# Side-chain replacements in a minibinder against YgiN

An arginine projects from a helix at the binding site of the target, the quinol monooxygenase YgiN from Eubacteriales. In the starting complex, it met an aromatic, an aliphatic and an acidic patch on a 79-residue minibinder. All structures and effects described here are model predictions, and none was tested experimentally.

Target sequence: MIKVVAHNFVRDGCLSEFLAVVKTLVEETNSLDPGCLSYAMYQDLSDPLRVTCIEEWASEETMNSHLKSAHFRKSVEDLLPYCAKPTEASLYKKLF

Starting binder: MKLTEEQEEFLESDAYFYFVLIQNAIALIVEAGLPPEAQKRLFRKHLANIDRKIESGDKDGALEELKELKEEVLEEEKQ

Folding the sequences together gives this model.
Amino acid sequence: MIKVVAHNFVRDGCLSEFLAVVKTLVEETNSLDPGCLSYAMYQDLSDPLRVTCIEEWASEETMNSHLKSAHFRKSVEDLLPYCAKPTEASLYKKLF
Amino acid sequence: MKLTEEQEEFLESDAYFYFVLIQNAIALIVEAGLPPEAQKRLFRKHLANIDRKIESGDKDGALEELKELKEEVLEEEKQ
Repeated sequence: MIKVVAHNFVRDGCLSEFLAVVKTLVEETNSLDPGCLSYAMYQDLSDPLRVTCIEEWASEETMNSHLKSAHFRKSVEDLLPYCAKPTEASLYKKLF
Repeated sequence: MKLTEEQEEFLESDAYFYFVLIQNAIALIVEAGLPPEAQKRLFRKHLANIDRKIESGDKDGALEELKELKEEVLEEEKQ
């Protein structure tokens, strides 16, 4: 099991466009990606332009298949113009 | 502090290698601040090339693709 925390930093004025793309990404990931245990977007309560994906994958192979998927690649491609700076993502194993 | 055996195995895995390549490609493109169509074109092109090289077992070629992306980003910034 791999937990992913991916912080996105949305460009001022682009939040609505960003959210529309990631809403579709969340729906498609939960529908199409085997081994997706949890996949959701969260907005920082103190900074509305910080939007974080928190994910859980059954294995590294299932996470890797998601990273190669057409729906993930299309979404990243569409999001790039809406980002103020690069996504910061970290990978975790569950300790307890 | 030393990494555990499990952590060392993960860092050497193909999945982690691929994750790192994607994150670096995104960073190169976003940090340059190129027009949206250039960002999309460069991402699409270079990720397709990375995928092909990884599928053929060419990890060195996949790493070289990031260098080619960086060079193209710099050339686009001059436009």

That arginine, target R73, contacted binder Y18, F43, L47 and D51. The binder's second helix lay across a largely nonpolar surface that included target L67, V76, L80, P86, A89 and L91, while its third followed the target from R73 to P81. Each round made one replacement in the parent sequence, meaning the best design up to that point.

## Round 1: E6→Q

In the E6→Q variant, predicted recognition of the target was intact. Binder E6, in the first helix, had formed a salt bridge with target K93, whereas the neutral glutamine found no steady partner. The ion pair therefore seemed to contribute little, and the parent sequence was retained.

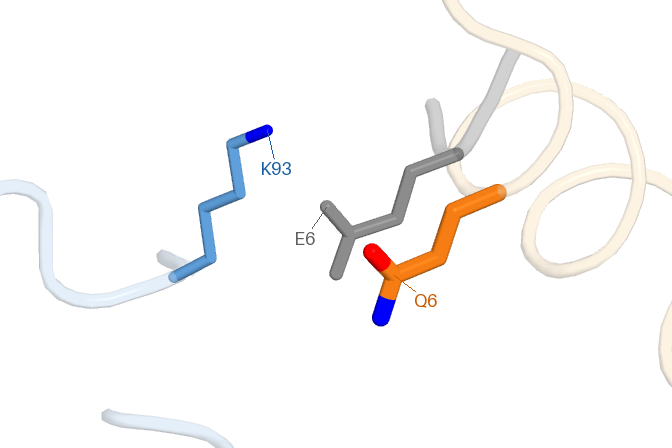
E6→Q beside target K93, with the old side chain in gray, the new one in orange and the target in blue. In every panel, a dashed line is a polar contact in that particular model; a bond that most other predictions lack is treated as absent in the text.

## Round 2: Y16→V

With Y16→V installed, the design was predicted to be an equivalent binder. The tyrosine, in the second helix, had rested against target L91, but the shorter valine only grazed L91 and E60. Binder F10 lost its packing with those two residues, and binder I22 with target L67. A new hydrogen bond from binder S13 to target E60 may have compensated. The replacement was not kept.

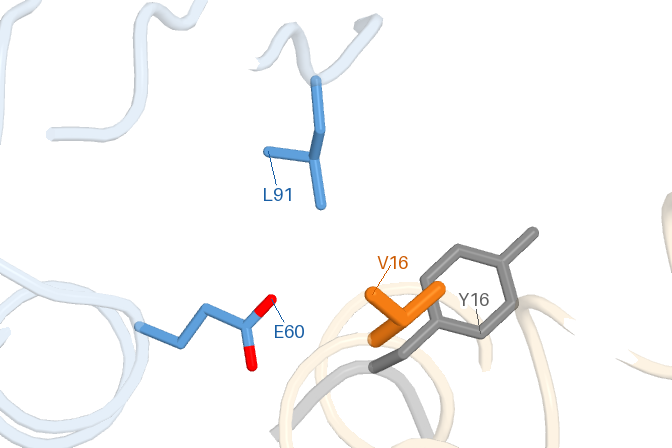
Y16→V with target E60 and L91.

## Round 3: L47→I

The modelled interface of L47→I was about as favorable as that of the parent sequence. Both isomers packed against target R73 from the third helix, although binder I22 lost contact with target L67. Moving the branch closer to the backbone brought no evident benefit, and leucine stayed.

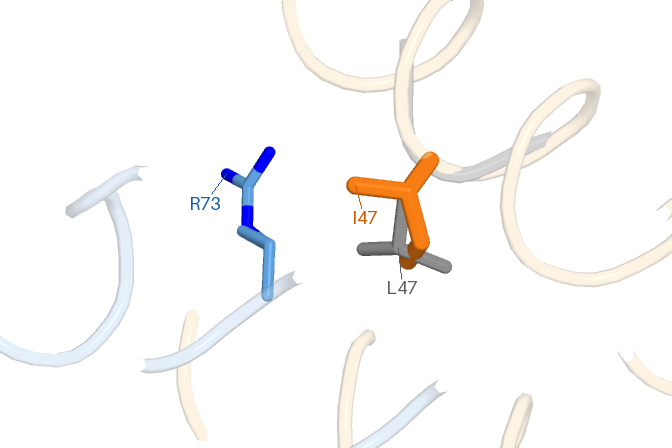
L47→I with target R73.

## Round 4: L47→Q

The model suggested that L47→Q left affinity where it was. Glutamine also lay against target R73, and the contact between binder I22 and target L67 again lapsed. The position evidently tolerated a polar amide, perhaps because arginine is itself polar at its tip. The parent sequence was unchanged.

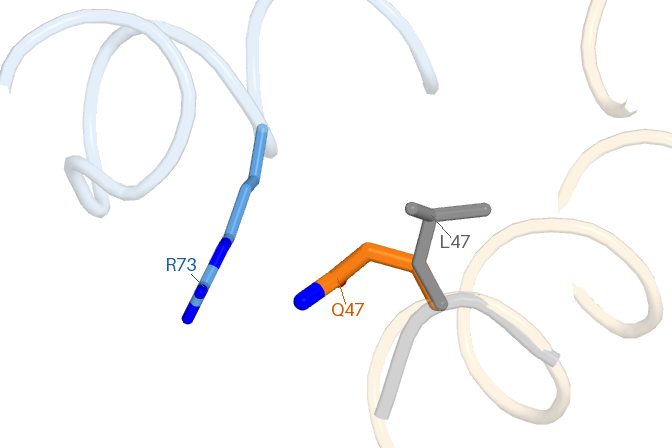
L47→Q with target R73.

## Round 5: F10→M

In the F10→M variant, computed recognition of the target was preserved. The phenylalanine, in the first helix, had covered target I2, E60 and L91, of which methionine kept only L91. Binder A15 exchanged its packing on target N64 for a backbone hydrogen bond, and binder Y16 reached target M63. These adjustments may have offset the missing ring. The replacement was set aside.

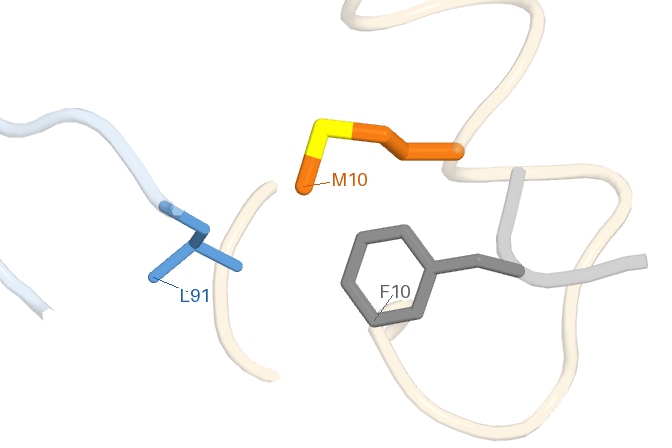
F10→M with target L91, the old binder superimposed on the new pose.

## Round 6: A27→V

With A27→V installed, the binder was expected to perform like the parent sequence. Alanine and valine both contacted target P86 from the second helix. There was apparently room for two more methyl groups beside the proline ring, but they reached no new partner, and alanine was retained.

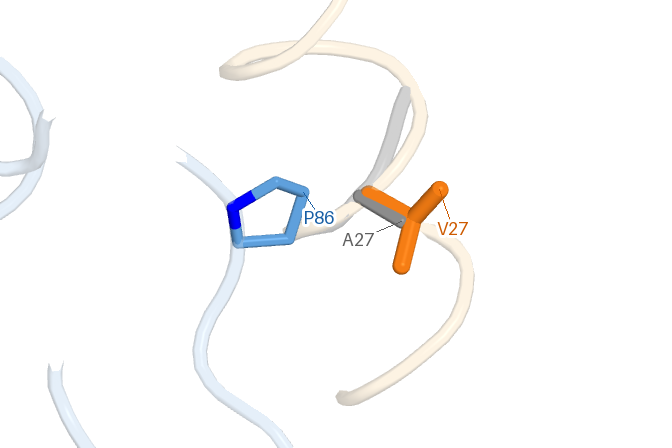
A27→V with target P86.

## Round 7: L47→M

The predicted interface of L47→M was better than that of the parent sequence. Methionine packed against target R73, as leucine had, so the contacts alone did not explain the gain. Its long, flexible, sulfur-containing chain may have fitted along the arginine more closely than branched leucine and isoleucine, while offering more nonpolar surface than glutamine. This variant became the parent sequence.

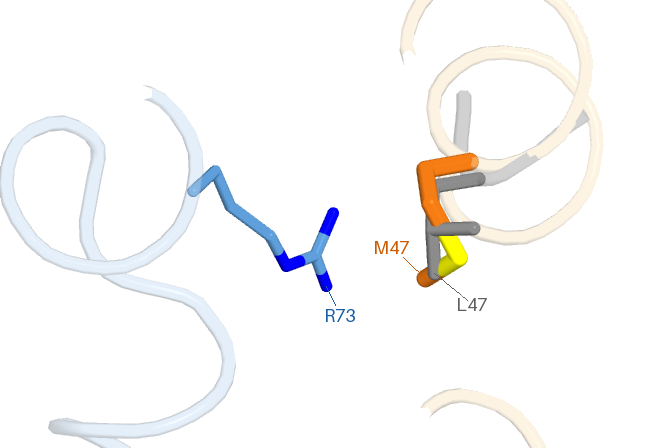
L47→M with target R73.

## Round 8: E68→R

The model indicated that E68→R left affinity essentially unaltered. Binder position 68 lay in the fourth helix, where neither glutamate nor arginine made steady contact with the target. The charge reversal was probably too remote to matter and was not carried forward.

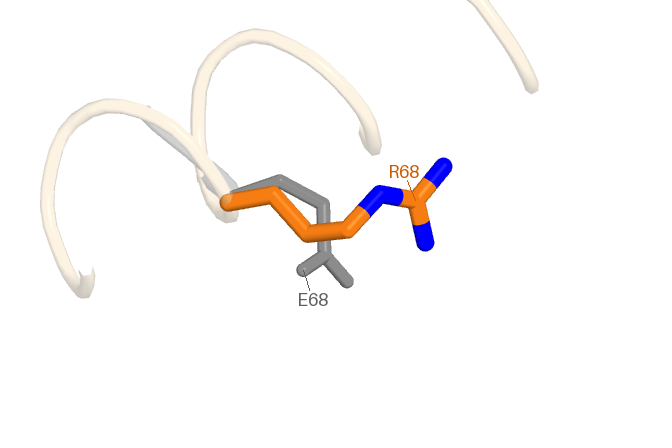
E68→R, with no target residue near enough to be drawn.

## Round 9: Q23→A

In the Q23→A variant, predicted recognition of the target was undiminished. In the parent sequence, this second-helix glutamine formed a hydrogen bond with the backbone of target T87, whereas alanine made no lasting contact. The bond appeared dispensable, possibly because water could satisfy the same backbone group. Glutamine remained in place.

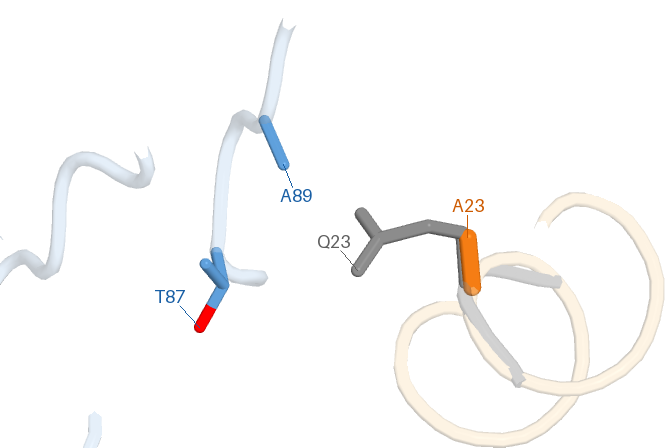
Q23→A with target T87 and A89.

## Round 10: D14→H

With D14→H installed, the model gave a comparable binder. The aspartate, early in the second helix, had only brushed target N64, and histidine made similarly marginal contact with N64 and E60. Binder S13 gained packing and A15 a backbone hydrogen bond with target E60, while binder F19 reached target M63. These additions brought no net advantage, and the replacement was dropped.

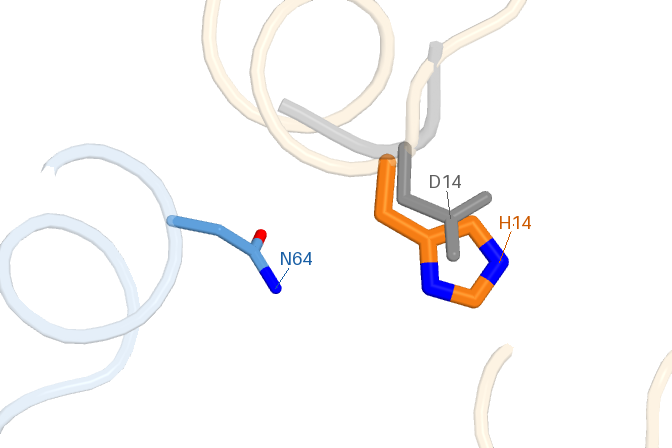
D14→H with target N64.

## Round 11: S13→N

The computed interface of S13→N was on a par with that of the parent sequence. This loop serine had scarcely reached target E60, but the longer asparagine formed a hydrogen bond with it, and binder Y16 gained contact with target I2. Meanwhile, binder E6, F10 and Q23 lost their respective interactions with target K93, E60 and T87. Gains and losses may have cancelled, and serine was kept.

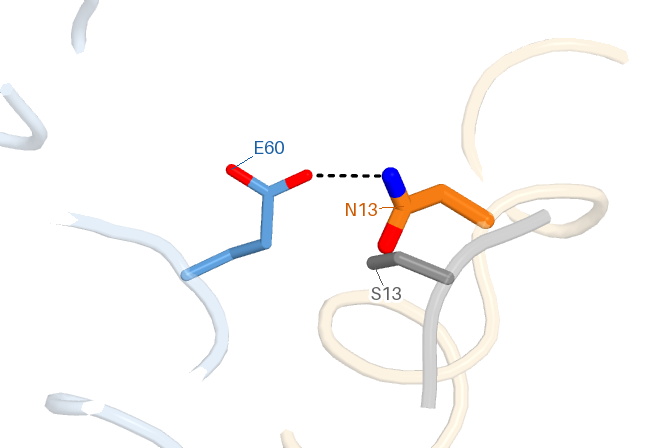
S13→N with target E60.

## Round 12: K40→M

The model suggested that K40→M left affinity at its previous level. Methionine reproduced the packing of this third-helix lysine against target E77 and P81, although binder Q23 lost its hydrogen bond to target T87. The positive charge thus seemed inessential despite the neighboring glutamate. The parent sequence stood.

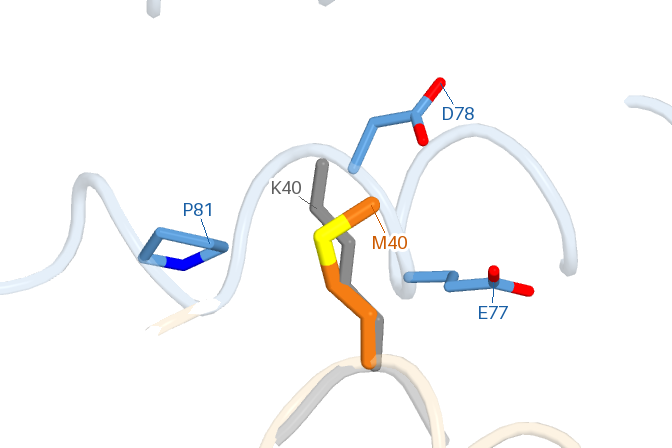
K40→M with target E77, D78 and P81.

## Round 13: K40→Y

In the K40→Y variant, modelled recognition of the target was much the same. Tyrosine took over the lysine's contacts with target E77 and P81, while binder Q23 lost its bond to target T87 and binder I26 its packing on target L80. Aromatic rings often pair well with proline, but no advantage emerged here, and lysine stayed.

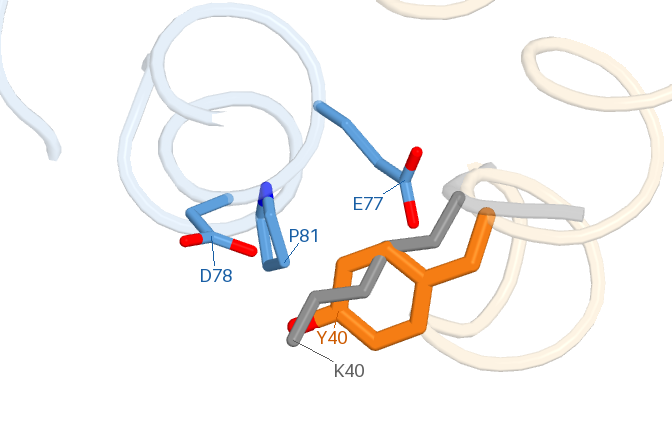
K40→Y with target E77, D78 and P81.

## Round 14: F19→I

With F19→I installed, the design was predicted to bind as well as the parent sequence. The phenylalanine, in the second helix, had lain against target A89 and L91. Isoleucine kept L91 and exchanged A89 for L67, while binder F10 gained contact with target M63. This nonpolar patch seemed to accept either an aromatic or an aliphatic group. The replacement was not adopted.

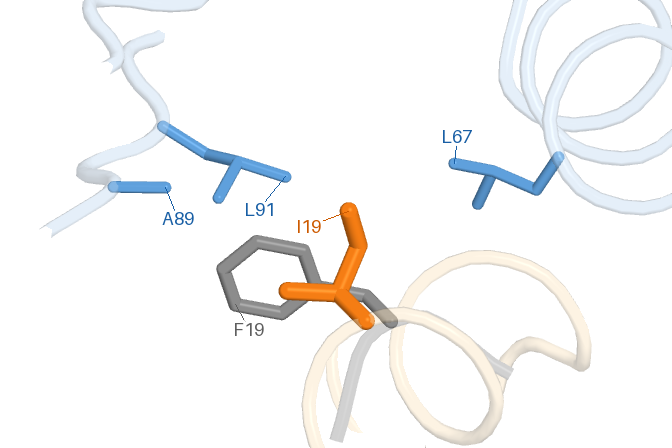
F19→I with target L67, A89 and L91.

## Round 15: E6→S

The predicted interface of E6→S roughly matched that of the parent sequence. The short serine gave up the salt bridge to target K93 and formed no stable contact instead. As with glutamine, the result suggested that this peripheral ion pair was optional. Glutamate was retained.

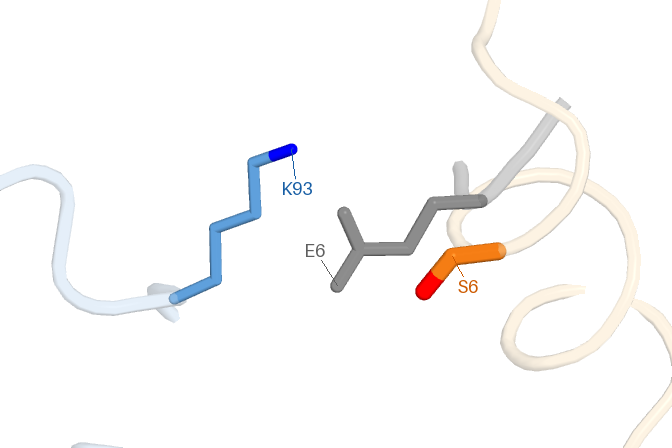
E6→S with target K93.

## Round 16: K40→H

The model indicated that K40→H left affinity about as before. Histidine preserved the packing against target E77 and P81 and added a hydrogen bond to the E77 backbone. Lysine, methionine, tyrosine and histidine had now behaved alike, suggesting that their shared packing was sufficient here. The parent sequence was again retained.

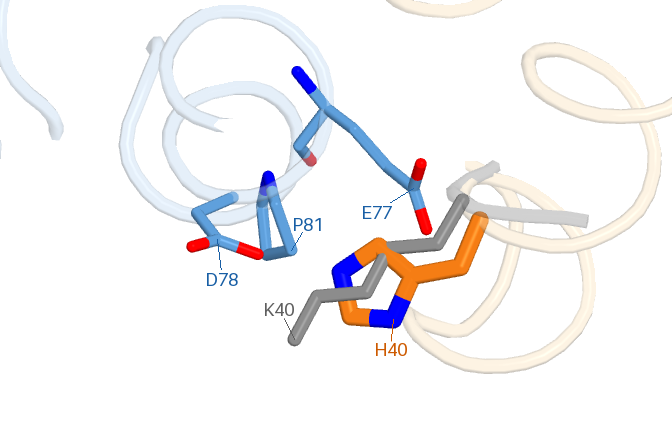
K40→H with target E77, D78 and P81.

## Round 17: Y18→R

In the Y18→R variant, predicted recognition of the target was better. The tyrosine, in the second helix, had packed against target K68. Arginine kept that contact, added packing on target L67 and formed a hydrogen bond with target N64. Elsewhere, binder E55 gained a salt bridge with target K68 and binder F10 reached target M63, while binder K40 lost contact with target P81.

The new positive charge lay close to target K68 and R73, which would ordinarily be unfavorable. The added contacts presumably outweighed the repulsion, perhaps helped by the acidic binder residues D51 and E55 pairing with those target charges. This replacement was carried forward.

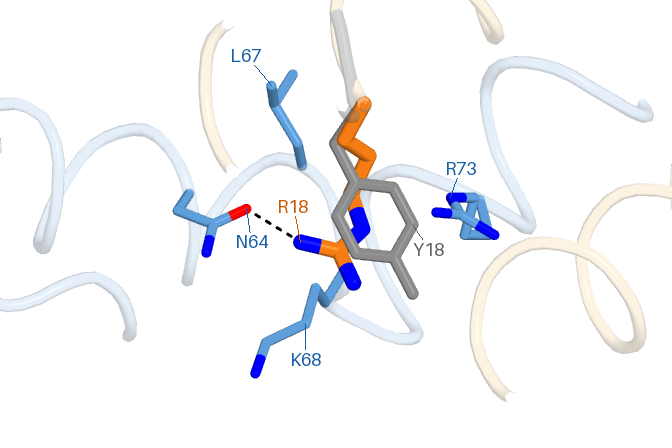
Y18→R with target N64, L67, K68 and R73.

## The resulting design

The best design combined L47→M and Y18→R. It was predicted to bind better than the starting sequence, and its interface was modelled with confidence.

Final binder: MKLTEEQEEFLESDAYFRFVLIQNAIALIVEAGLPPEAQKRLFRKHMANIDRKIESGDKDGALEELKELKEEVLEEEKQ

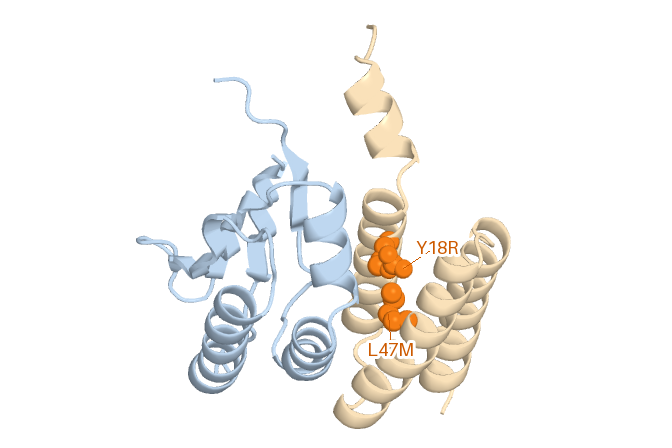
The final complex, with the target in pale blue, the binder in pale orange and the side chains that differ from the start as orange spheres.

## What the predictions favor against YgiN

The favored interface rested on a nonpolar core. Binder F10, Y16 and F19 gathered around target L91, I22 met target L67, I26 and F43 covered target V76 and L80, and A27 and V30 adjoined target P86. Smaller nonpolar side chains were tolerated individually at positions 10, 16 and 19, as was valine at 27. Positions 22, 26, 30 and 43 were never varied, so their importance was inferred from contacts alone.

Both predicted gains arose along the target helical surface running from N64 to R73. Binder position 47 favored flexible, nonpolar methionine against target R73 over leucine, isoleucine or glutamine. Position 18 favored arginine over tyrosine, probably because it combined a long stem for packing with a tip that could hydrogen-bond to target N64. Complementary charges bordered the core, with binder D51, E55 and R44 pairing with target R73, K68 and E77, respectively, although these pairs were not individually tested.

No replacement was predicted to be clearly harmful, so the cautions mainly concern unproductive changes. The predictions gave no reason to pursue peripheral polar contacts at binder positions 6, 13, 23 or 40, to add bulk at 14 or 27, or to reverse the remote charge at 68. They favored keeping the nonpolar core covered and fitting long, flexible side chains around the target's basic residues, with acidic partners nearby.